Researcher: How does a nanobody grip a surface crowded with arginines, whose positive tips sit on long, partly greasy stems? The target is a TlpA family protein disulfide reductase from Myxococcia.

Target: MKRALHGLFFSLLLAASPGQPSPSLDAPTQQGSRFSLERLRGRVVVVDFWASWCEPCRRSFPRLNDLSRRYAARGVTVVGVSVDDEASNYQRFVRELHPTFPVVHDASHQIADRWAPSSMPTTYVIGRDGVIAAVLTGEDVQQVEARVLAALGETR

Starting nanobody: EVQLQASGGGLVQPGGSLRLSCAASGITDDNYLMSWYRQAPGKQREVVATISSDGVTNYQDSVEGRFTISRDMAKNTVYLQMNSLKPEDTAVYFCNALNVIFLDDDYWGQGTQVTVSS

Folding the sequences together gives this model.
């Protein structure tokens, strides 16, 4: 009896949030490789949820490209997860924005259902231990960078 | 092309030590995450330890404090020092190199058997 009632309330509180282990992310990428978040323990991982119809996502993407290039050798991996229903919209966005990091098409929305991003874009900073260090909404990649530096153990 | 040669496995009594080596060739930049995995009979392959190009290490909870991953950059070799070995550490151990830019190169060494038995 108590377990059923607590289960209902806990599901609303256990969405991907700071201090919690990240949900799983294991999927094929645009290039046919496989992204597996569990394999990247020891690295800070930036997970960005986006959609082609999201204008702030389009504005932030070049800055995420820059972040990825600047931090790859410093132990940071960026991954983008598209929630587009239509593969053609996803593919057009990828062709136009030229990601310098792995991208995943979550056509079934199974990844988004587990992570439950509140809006687009939502960006997660996952610490080296797989725990969510930050959840950021909106297009401000400078705030993302600040949280990446904190997760690397650096001030600022 | 990346090639990985793992060695150093063997039979050891509980409480003993082994040192695994993974000689890597073809790694020409800092874009690889190096890892040791293991696979026990009837179980899925699991990550044991990782070392990032910036030298940061991460360990599975069950081996932390007993195992140490390290890297000799001059020899292009990754090591796994395994101390205080337990029967549950019995497995085939695999070295892995993963390109971290696009995750598009994923190289595995041949396994080396570690057996912990009294």
């Amino acid at each position: 009896m108590k377990r059923a009632l607590h289960g209902l309330f806990f599901s609303l509180l256990l969405a991907a949030s700071p201090g919690q282990p990240s949900p799983s992310l294991d999927a094929p990428t645009q290039q046919g490789s496989r992204f597996s978040l569990e394999r990247l323990r020891g690295r800070v991982v930036v997970v960005d949820f986006w959609a082609s119809w999201c204008e702030p996502c389009r504005r932030s993407f070049p800055r995420l490209n820059d972040l990825s290039r600047r931090y790859a050798a410093r132990g940071v991996t960026v991954v983008g997860v598209s929630v587009d229903d239509e593969a053609s919209n996803y593919q057009r966005f990828v062709r136009e924005l030229h990601p310098t990091f792995p991208v995943v098409h979550d056509a079934s929305h199974q990844i988004a259902d587990r992570w439950a991003p509140s809006s687009m874009p939502t960006t997660y900073v996952i610490g080296r231990d797989g725990v969510i260090a930050a959840v950021l909404t909106g297009e401000d990649v400078q705030q993302v960078e600040a949280r990446v530096l904190a997760a690397l153990g650096e001030t600022r | 092309e990346v090639q990985l040669q793992a060695s150093g496995g063997g039979l050891v009594q509980p409480g003993g030590s082994l040192r695994l080596s993974c000689a890597a060739s073809g790694i020409t930049d800092d874009n690889y995450l190096m890892s040791w995995y293991r696979q026990a009979p009837g179980k899925q392959r699991e990550v044991v330890a990782t070392i990032s190009s910036d030298g940061v290490t991460n360990y599975q909870d069950s081996v932390e404090g007993r195992f140490t991953i390290s890297r000799d950059m001059a020899k292009n070799t990754v090591y796994l020092q395994m101390n205080s070995l337990k029967p549950e550490d019995t497995a085939v151990y695999f070295c892995n190199a993963l390109n971290v830019i696009f995750l598009d190169d994923d190289y595995w060494g041949q396994g080396t058997q570690v057996t912990v038995s009294s």

Modeller: All structures and binding effects here are computed predictions, not measurements. Numbering runs sequentially along each chain, without an antibody scheme.

Researcher: Consider Leu103Thr in the binder's CDR3. Does it raise, lower or preserve binding?

Modeller: It raises predicted binding, and this variant becomes the reference. Leucine lies against target Phe35 and Pro102, with a backbone hydrogen bond to target Ser33. Threonine gives up Phe35 but hydrogen-bonds to target Thr29, Gln31 and Ser33, so its hydroxyl seems suited to this polar edge. Elsewhere, binder Ser52 gains a bond to target Arg43, while binder Phe102 loses contacts.

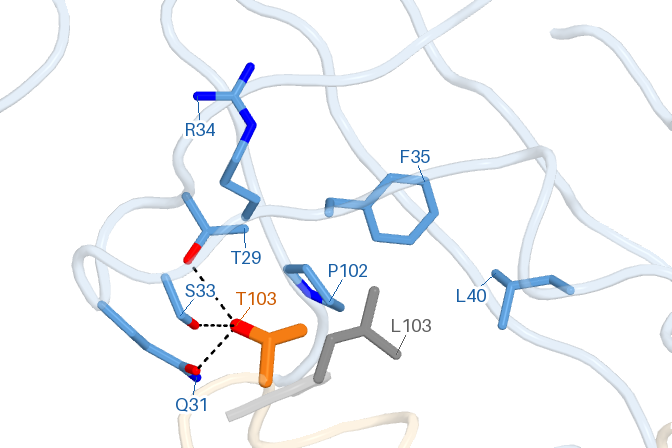
Leu103Thr, with the old side chain gray, the new one orange and target residues, including Thr29, Gln31 and Ser33, blue. Each close-up shows one of several predicted models, with close polar atoms joined by dashes; the text counts only contacts that most of the models share.

Researcher: Does Asn58Asp in CDR2 sacrifice binding strength?

Modeller: Yes, predicted strength falls sharply. Asparagine rests against target Arg41, where an acid looks attractive, yet the variant cannot be placed reliably. That contact doesn't explain the loss.

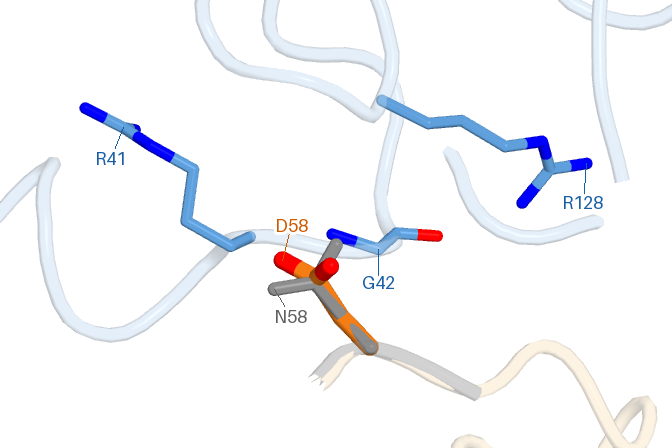
Asn58Asp overlaid on the reference pose, near target Arg41.

Researcher: Asp30Ser in CDR1: keep or toss?

Modeller: Toss; modelled binding worsens. Serine makes fuller contact with target Ala73 than aspartate does, but binder Asp104 loses its backbone bond to target Gln31. Removing negative charge near a basic surface may also hurt.

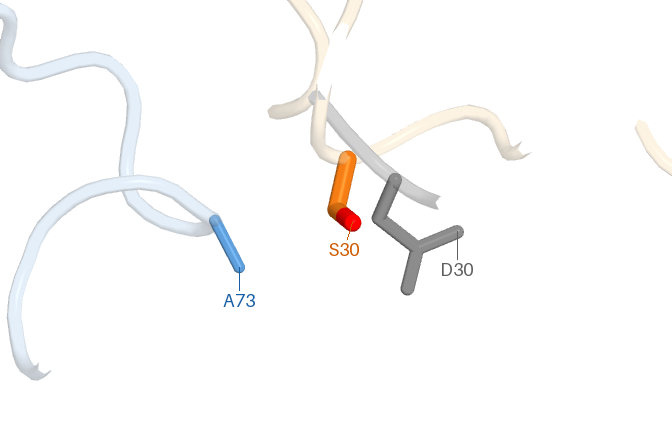
Asp30Ser beside target Ala73.

Researcher: Would Thr103Arg make a stronger or weaker binder?

Modeller: Much weaker, by prediction, with no dependable binding mode. A long cation probably cannot reproduce threonine's close bonds to target Thr29, Gln31 and Ser33.

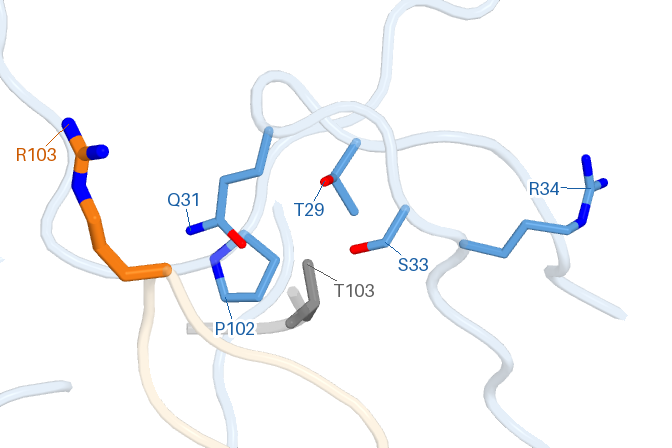
Thr103Arg overlaid on the reference pose, near target Thr29, Gln31 and Ser33.

Researcher: Would you expect Leu98Gly in CDR3 to loosen the hold?

Modeller: Yes, the predicted hold loosens greatly. Leucine only grazes target Arg39 and Leu40, yet without it the placement is uncertain. It may support the loop's shape, which flexible glycine would relax.

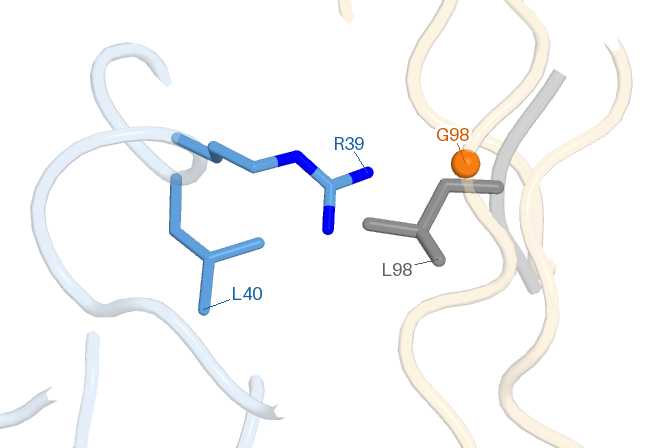
Leu98Gly beside target Arg39 and Leu40.

Researcher: Consider Asn31Leu in CDR1 with Val100Phe and Ile101Leu in CDR3. Does binding rise, fall or hold?

Modeller: Computed binding falls steeply, leaving no trustworthy complex. In the reference, the asparagine brushes target Ala72 and Ala73, the valine meets target Arg43, and the isoleucine meets Ala72. Phenylalanine may be too bulky, but its effect isn't isolated.

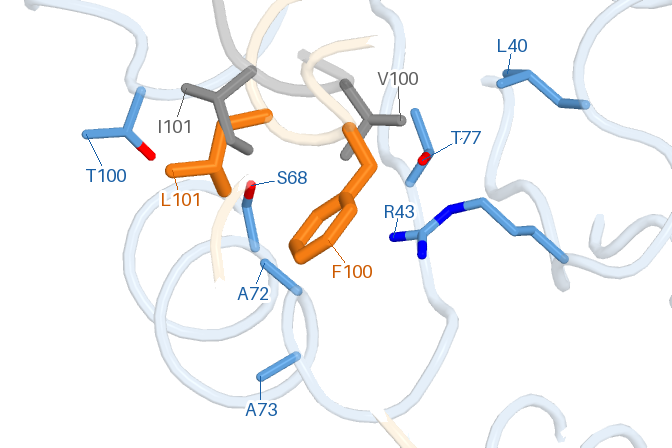
Val100Phe and Ile101Leu near target Arg43 and Ala72.

Researcher: Does Val100Glu sacrifice strength?

Modeller: Yes, a great deal in the prediction. Glutamate could in principle pair with target Arg43, but no convincing arrangement emerges. Valine's nonpolar contact with that arginine may matter more than matching its charge.

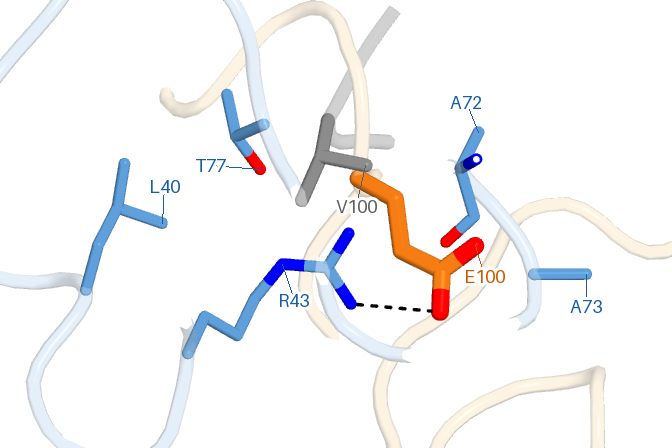
Val100Glu near target Leu40 and Arg43.

Researcher: Ser53Arg and Thr57Tyr in CDR2, plus Thr103Tyr: keep or toss?

Modeller: Toss; expected binding is far worse and the geometry unresolved. Binder Ser53 skims target Arg43, Ala72 and Ala73, binder Thr57 has no steady partner, and binder Thr103 bonds to the polar edge. Added bulk or charge repulsion could be responsible.

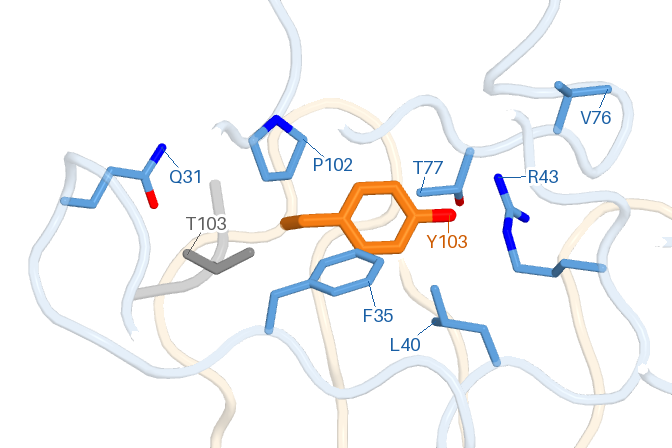
Thr103Tyr overlaid on the reference pose, near target Gln31, Phe35 and Pro102.

Researcher: With Asn31His, Asp54Gln and Ile101Leu, would you call the binder stronger or weaker?

Modeller: Far weaker as modelled, with no reliable fit. Asp54 in CDR2 forms a salt bridge to target Arg128, which neutral glutamine cannot replace. The other changes, both beside target Ala72, may contribute.

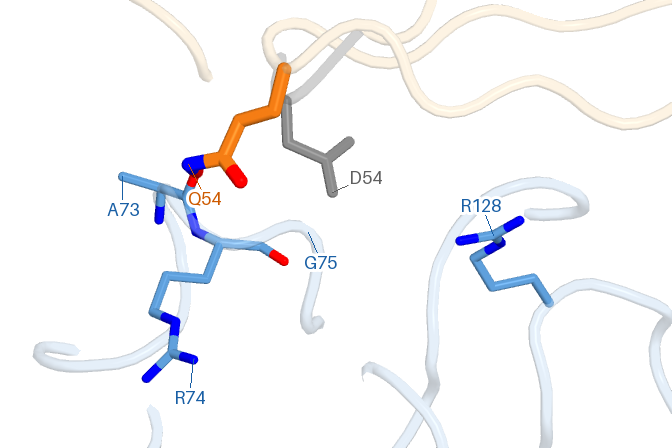
Asp54Gln near target Arg74 and Arg128.

Researcher: Would Asp106Asn in CDR3 loosen the hold?

Modeller: Yes, the computed hold weakens drastically, and the placement becomes doubtful. Aspartate forms a salt bridge to target Arg39. Asparagine is similar in size but neutral, suggesting that the charge matters.

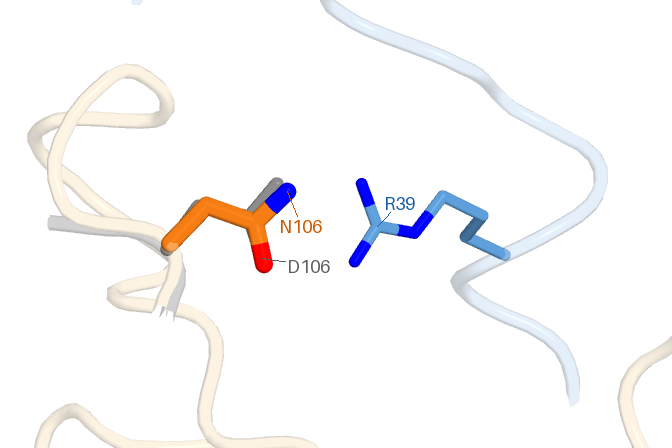
Asp106Asn overlaid on the reference pose, beside target Arg39.

Researcher: Consider Ser53Gly, Asp54Gly and Val100Glu. Do they raise, lower or preserve binding?

Modeller: They lower predicted binding severely, with no credible complex. The acid facing target Arg128 disappears, and paired glycines may slacken CDR2. Val100Glu, beside target Arg43, already does badly alone, so the glycines' share is unknown.

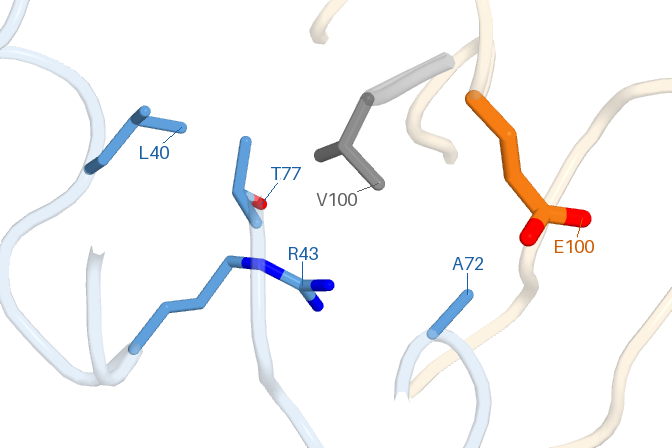
Val100Glu near target Leu40, Arg43 and Ala72.

Researcher: Do Asn31Phe, Asn58Asp and Asn96Tyr sacrifice strength?

Modeller: Yes, modelled strength drops heavily, and no clear binding mode remains. Asn96 in CDR3 hydrogen-bonds to target Arg39, where tyrosine may not fit. However, Asn58Asp alone is costly in this reference, and phenylalanine adds bulk near target Ala72 and Ala73.

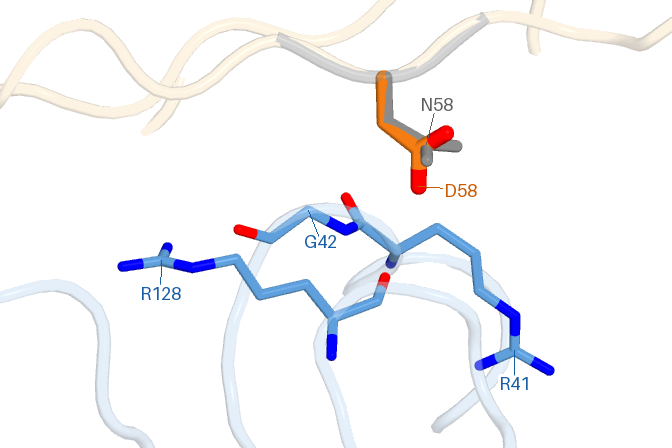
Asn58Asp overlaid on the reference pose, near target Arg41 and Gly42.

Researcher: Val56Gly in CDR2, with Asn58Asp and Thr103Leu: keep or toss?

Modeller: Keep; predicted binding improves, and all three enter the reference. Binder Asp58 now forms a salt bridge to target Arg41. Glycine only brushes target Gly42 and Arg128, whereas valine leans on that arginine. The restored leucine trades threonine's hydrogen bonds for contact with target Phe35, and binder Leu98 settles against target Arg39. This variant alone cannot apportion the credit.

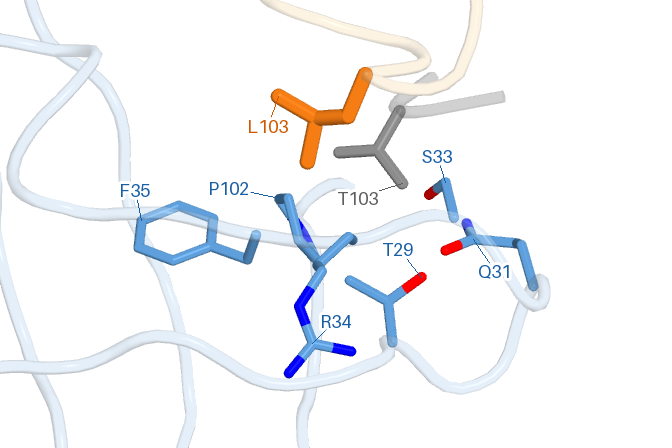
Thr103Leu near target Ser33, Phe35 and Pro102.

Researcher: Would Asp54Asn leave a stronger or weaker binder?

Modeller: A much weaker one, the prediction says, with uncertain placement. Aspartate contacts target Arg74 and Gly75 and pairs with target Arg128. The amide keeps its shape, so lost charge is the likely cause, consistent with the glutamine and glycine variants.

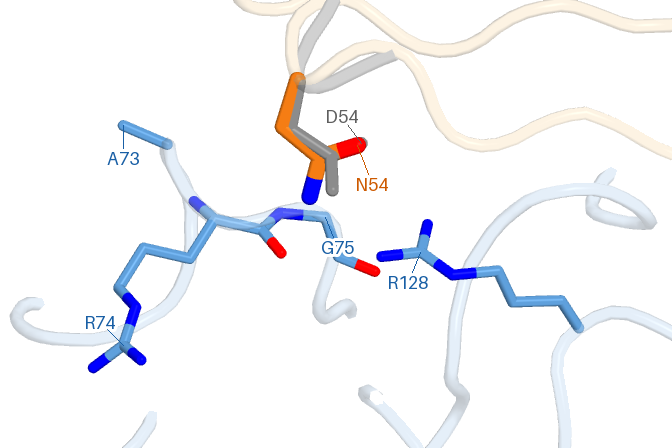
Asp54Asn overlaid on the reference pose, near target Arg74, Gly75 and Arg128.

Researcher: Would you expect Gly56Val to loosen the hold?

Modeller: Yes, the expected hold is far looser, with no settled fit. Glycine therefore matters here despite scarcely reaching target Gly42 and Arg128. Binder Val56 is tolerated alongside Asn58 but fares badly whenever paired with Asp58. Perhaps glycine gives the acid room or flexibility to engage target Arg41.

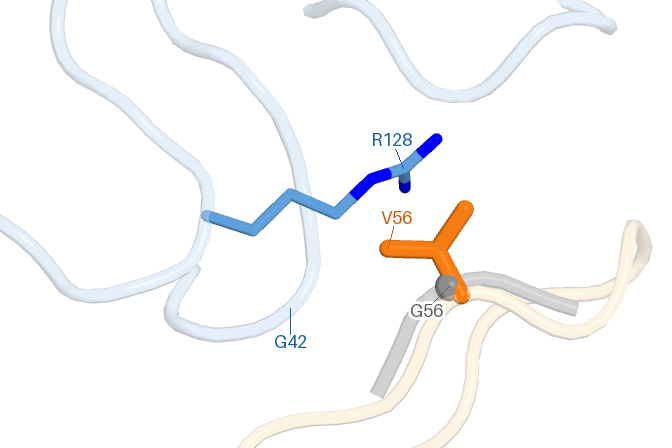
Gly56Val overlaid on the reference pose, near target Gly42 and Arg128.

Researcher: Consider Val100Gly. Does binding rise, fall or stay level?

Modeller: Predicted binding falls a long way, and the complex is poorly defined. Glycine removes the side chain resting on target Arg43. Together with the glutamate and phenylalanine variants, this suggests a need for compact, nonpolar bulk.

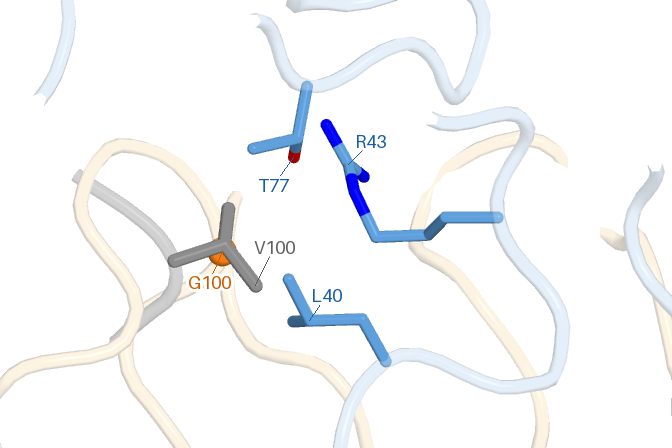
Val100Gly overlaid on the reference pose, near target Leu40, Arg43 and Thr77.

Researcher: Does Phe102Asn in CDR3 sacrifice strength?

Modeller: No, computed strength improves, making this the reference. Phenylalanine contributes a backbone bond to target Ser33, whereas asparagine has no lasting contact. Binder Asp104 gains a hydrogen bond to that serine, and binder Leu103 leaves target Pro102. The loop may sit more comfortably, though these contacts don't fully explain the gain.

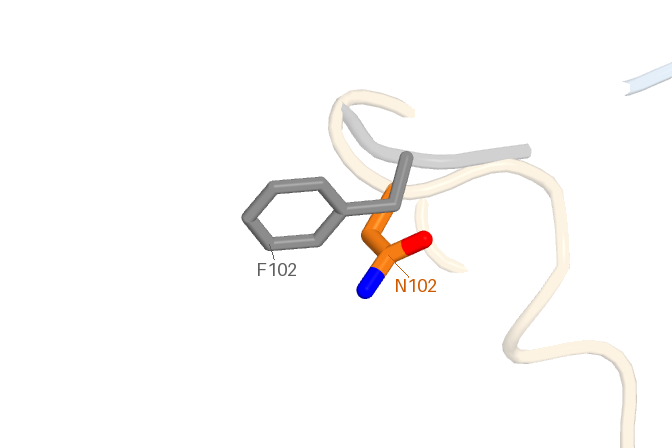
Phe102Asn, with no target residue close enough to draw.

Researcher: Thr57Arg: keep or toss?

Modeller: Toss; predicted binding worsens greatly. Threonine lightly touches target Gly42 and Arg128, and arginine retains only the Gly42 contact. Repulsion from the basic surface is a plausible reason.

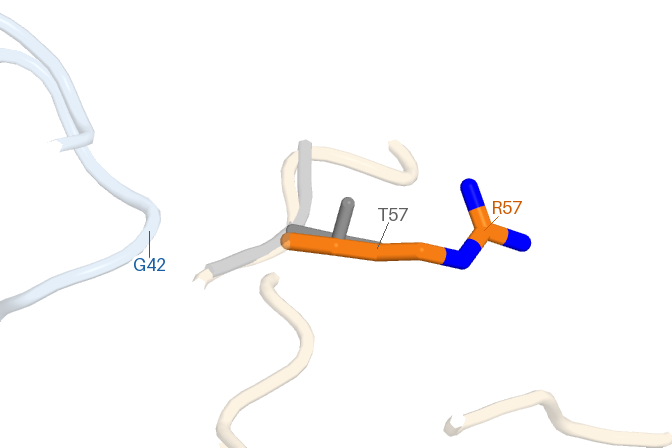
Thr57Arg beside target Gly42.

Researcher: Which design comes out best overall?

Modeller: The one carrying Val56Gly, Asn58Asp and Phe102Asn, with its original Leu103 restored. Its interface is confidently modelled, and its predicted binding is far better than the starting nanobody's.

Final sequence: EVQLQASGGGLVQPGGSLRLSCAASGITDDNYLMSWYRQAPGKQREVVATISSDGGTDYQDSVEGRFTISRDMAKNTVYLQMNSLKPEDTAVYFCNALNVINLDDDYWGQGTQVTVSS

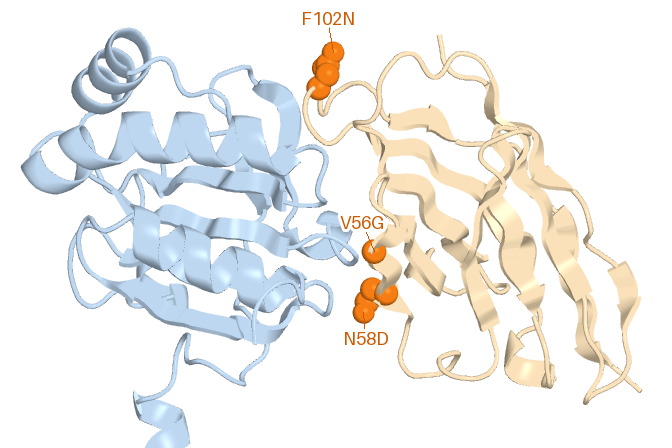
The final complex, with the target pale blue, the binder pale orange and side chains that differ from the start as orange spheres.

Researcher: What does this target want from a binder?

Modeller: The predictions favor well-placed acids: binder Asp54 facing target Arg128, binder Asp106 facing target Arg39, and binder Asp58 facing target Arg41, provided binder position 56 is glycine rather than valine. They also favor nonpolar support, with binder Leu98 against target Arg39 and binder Val100 against target Arg43. Binder Ser52 and Asn96 add hydrogen bonds to these arginines, though neither is tested alone.

Binder position 103 accepts threonine for hydrogen bonding or leucine for packing, and position 102 does better with asparagine than phenylalanine. The predictions argue against neutralizing the binder's acids at 54 and 106, putting arginine at 57 or 103, stripping 98 or 100 to glycine, or assuming that every neighbor of a target arginine should become an acid.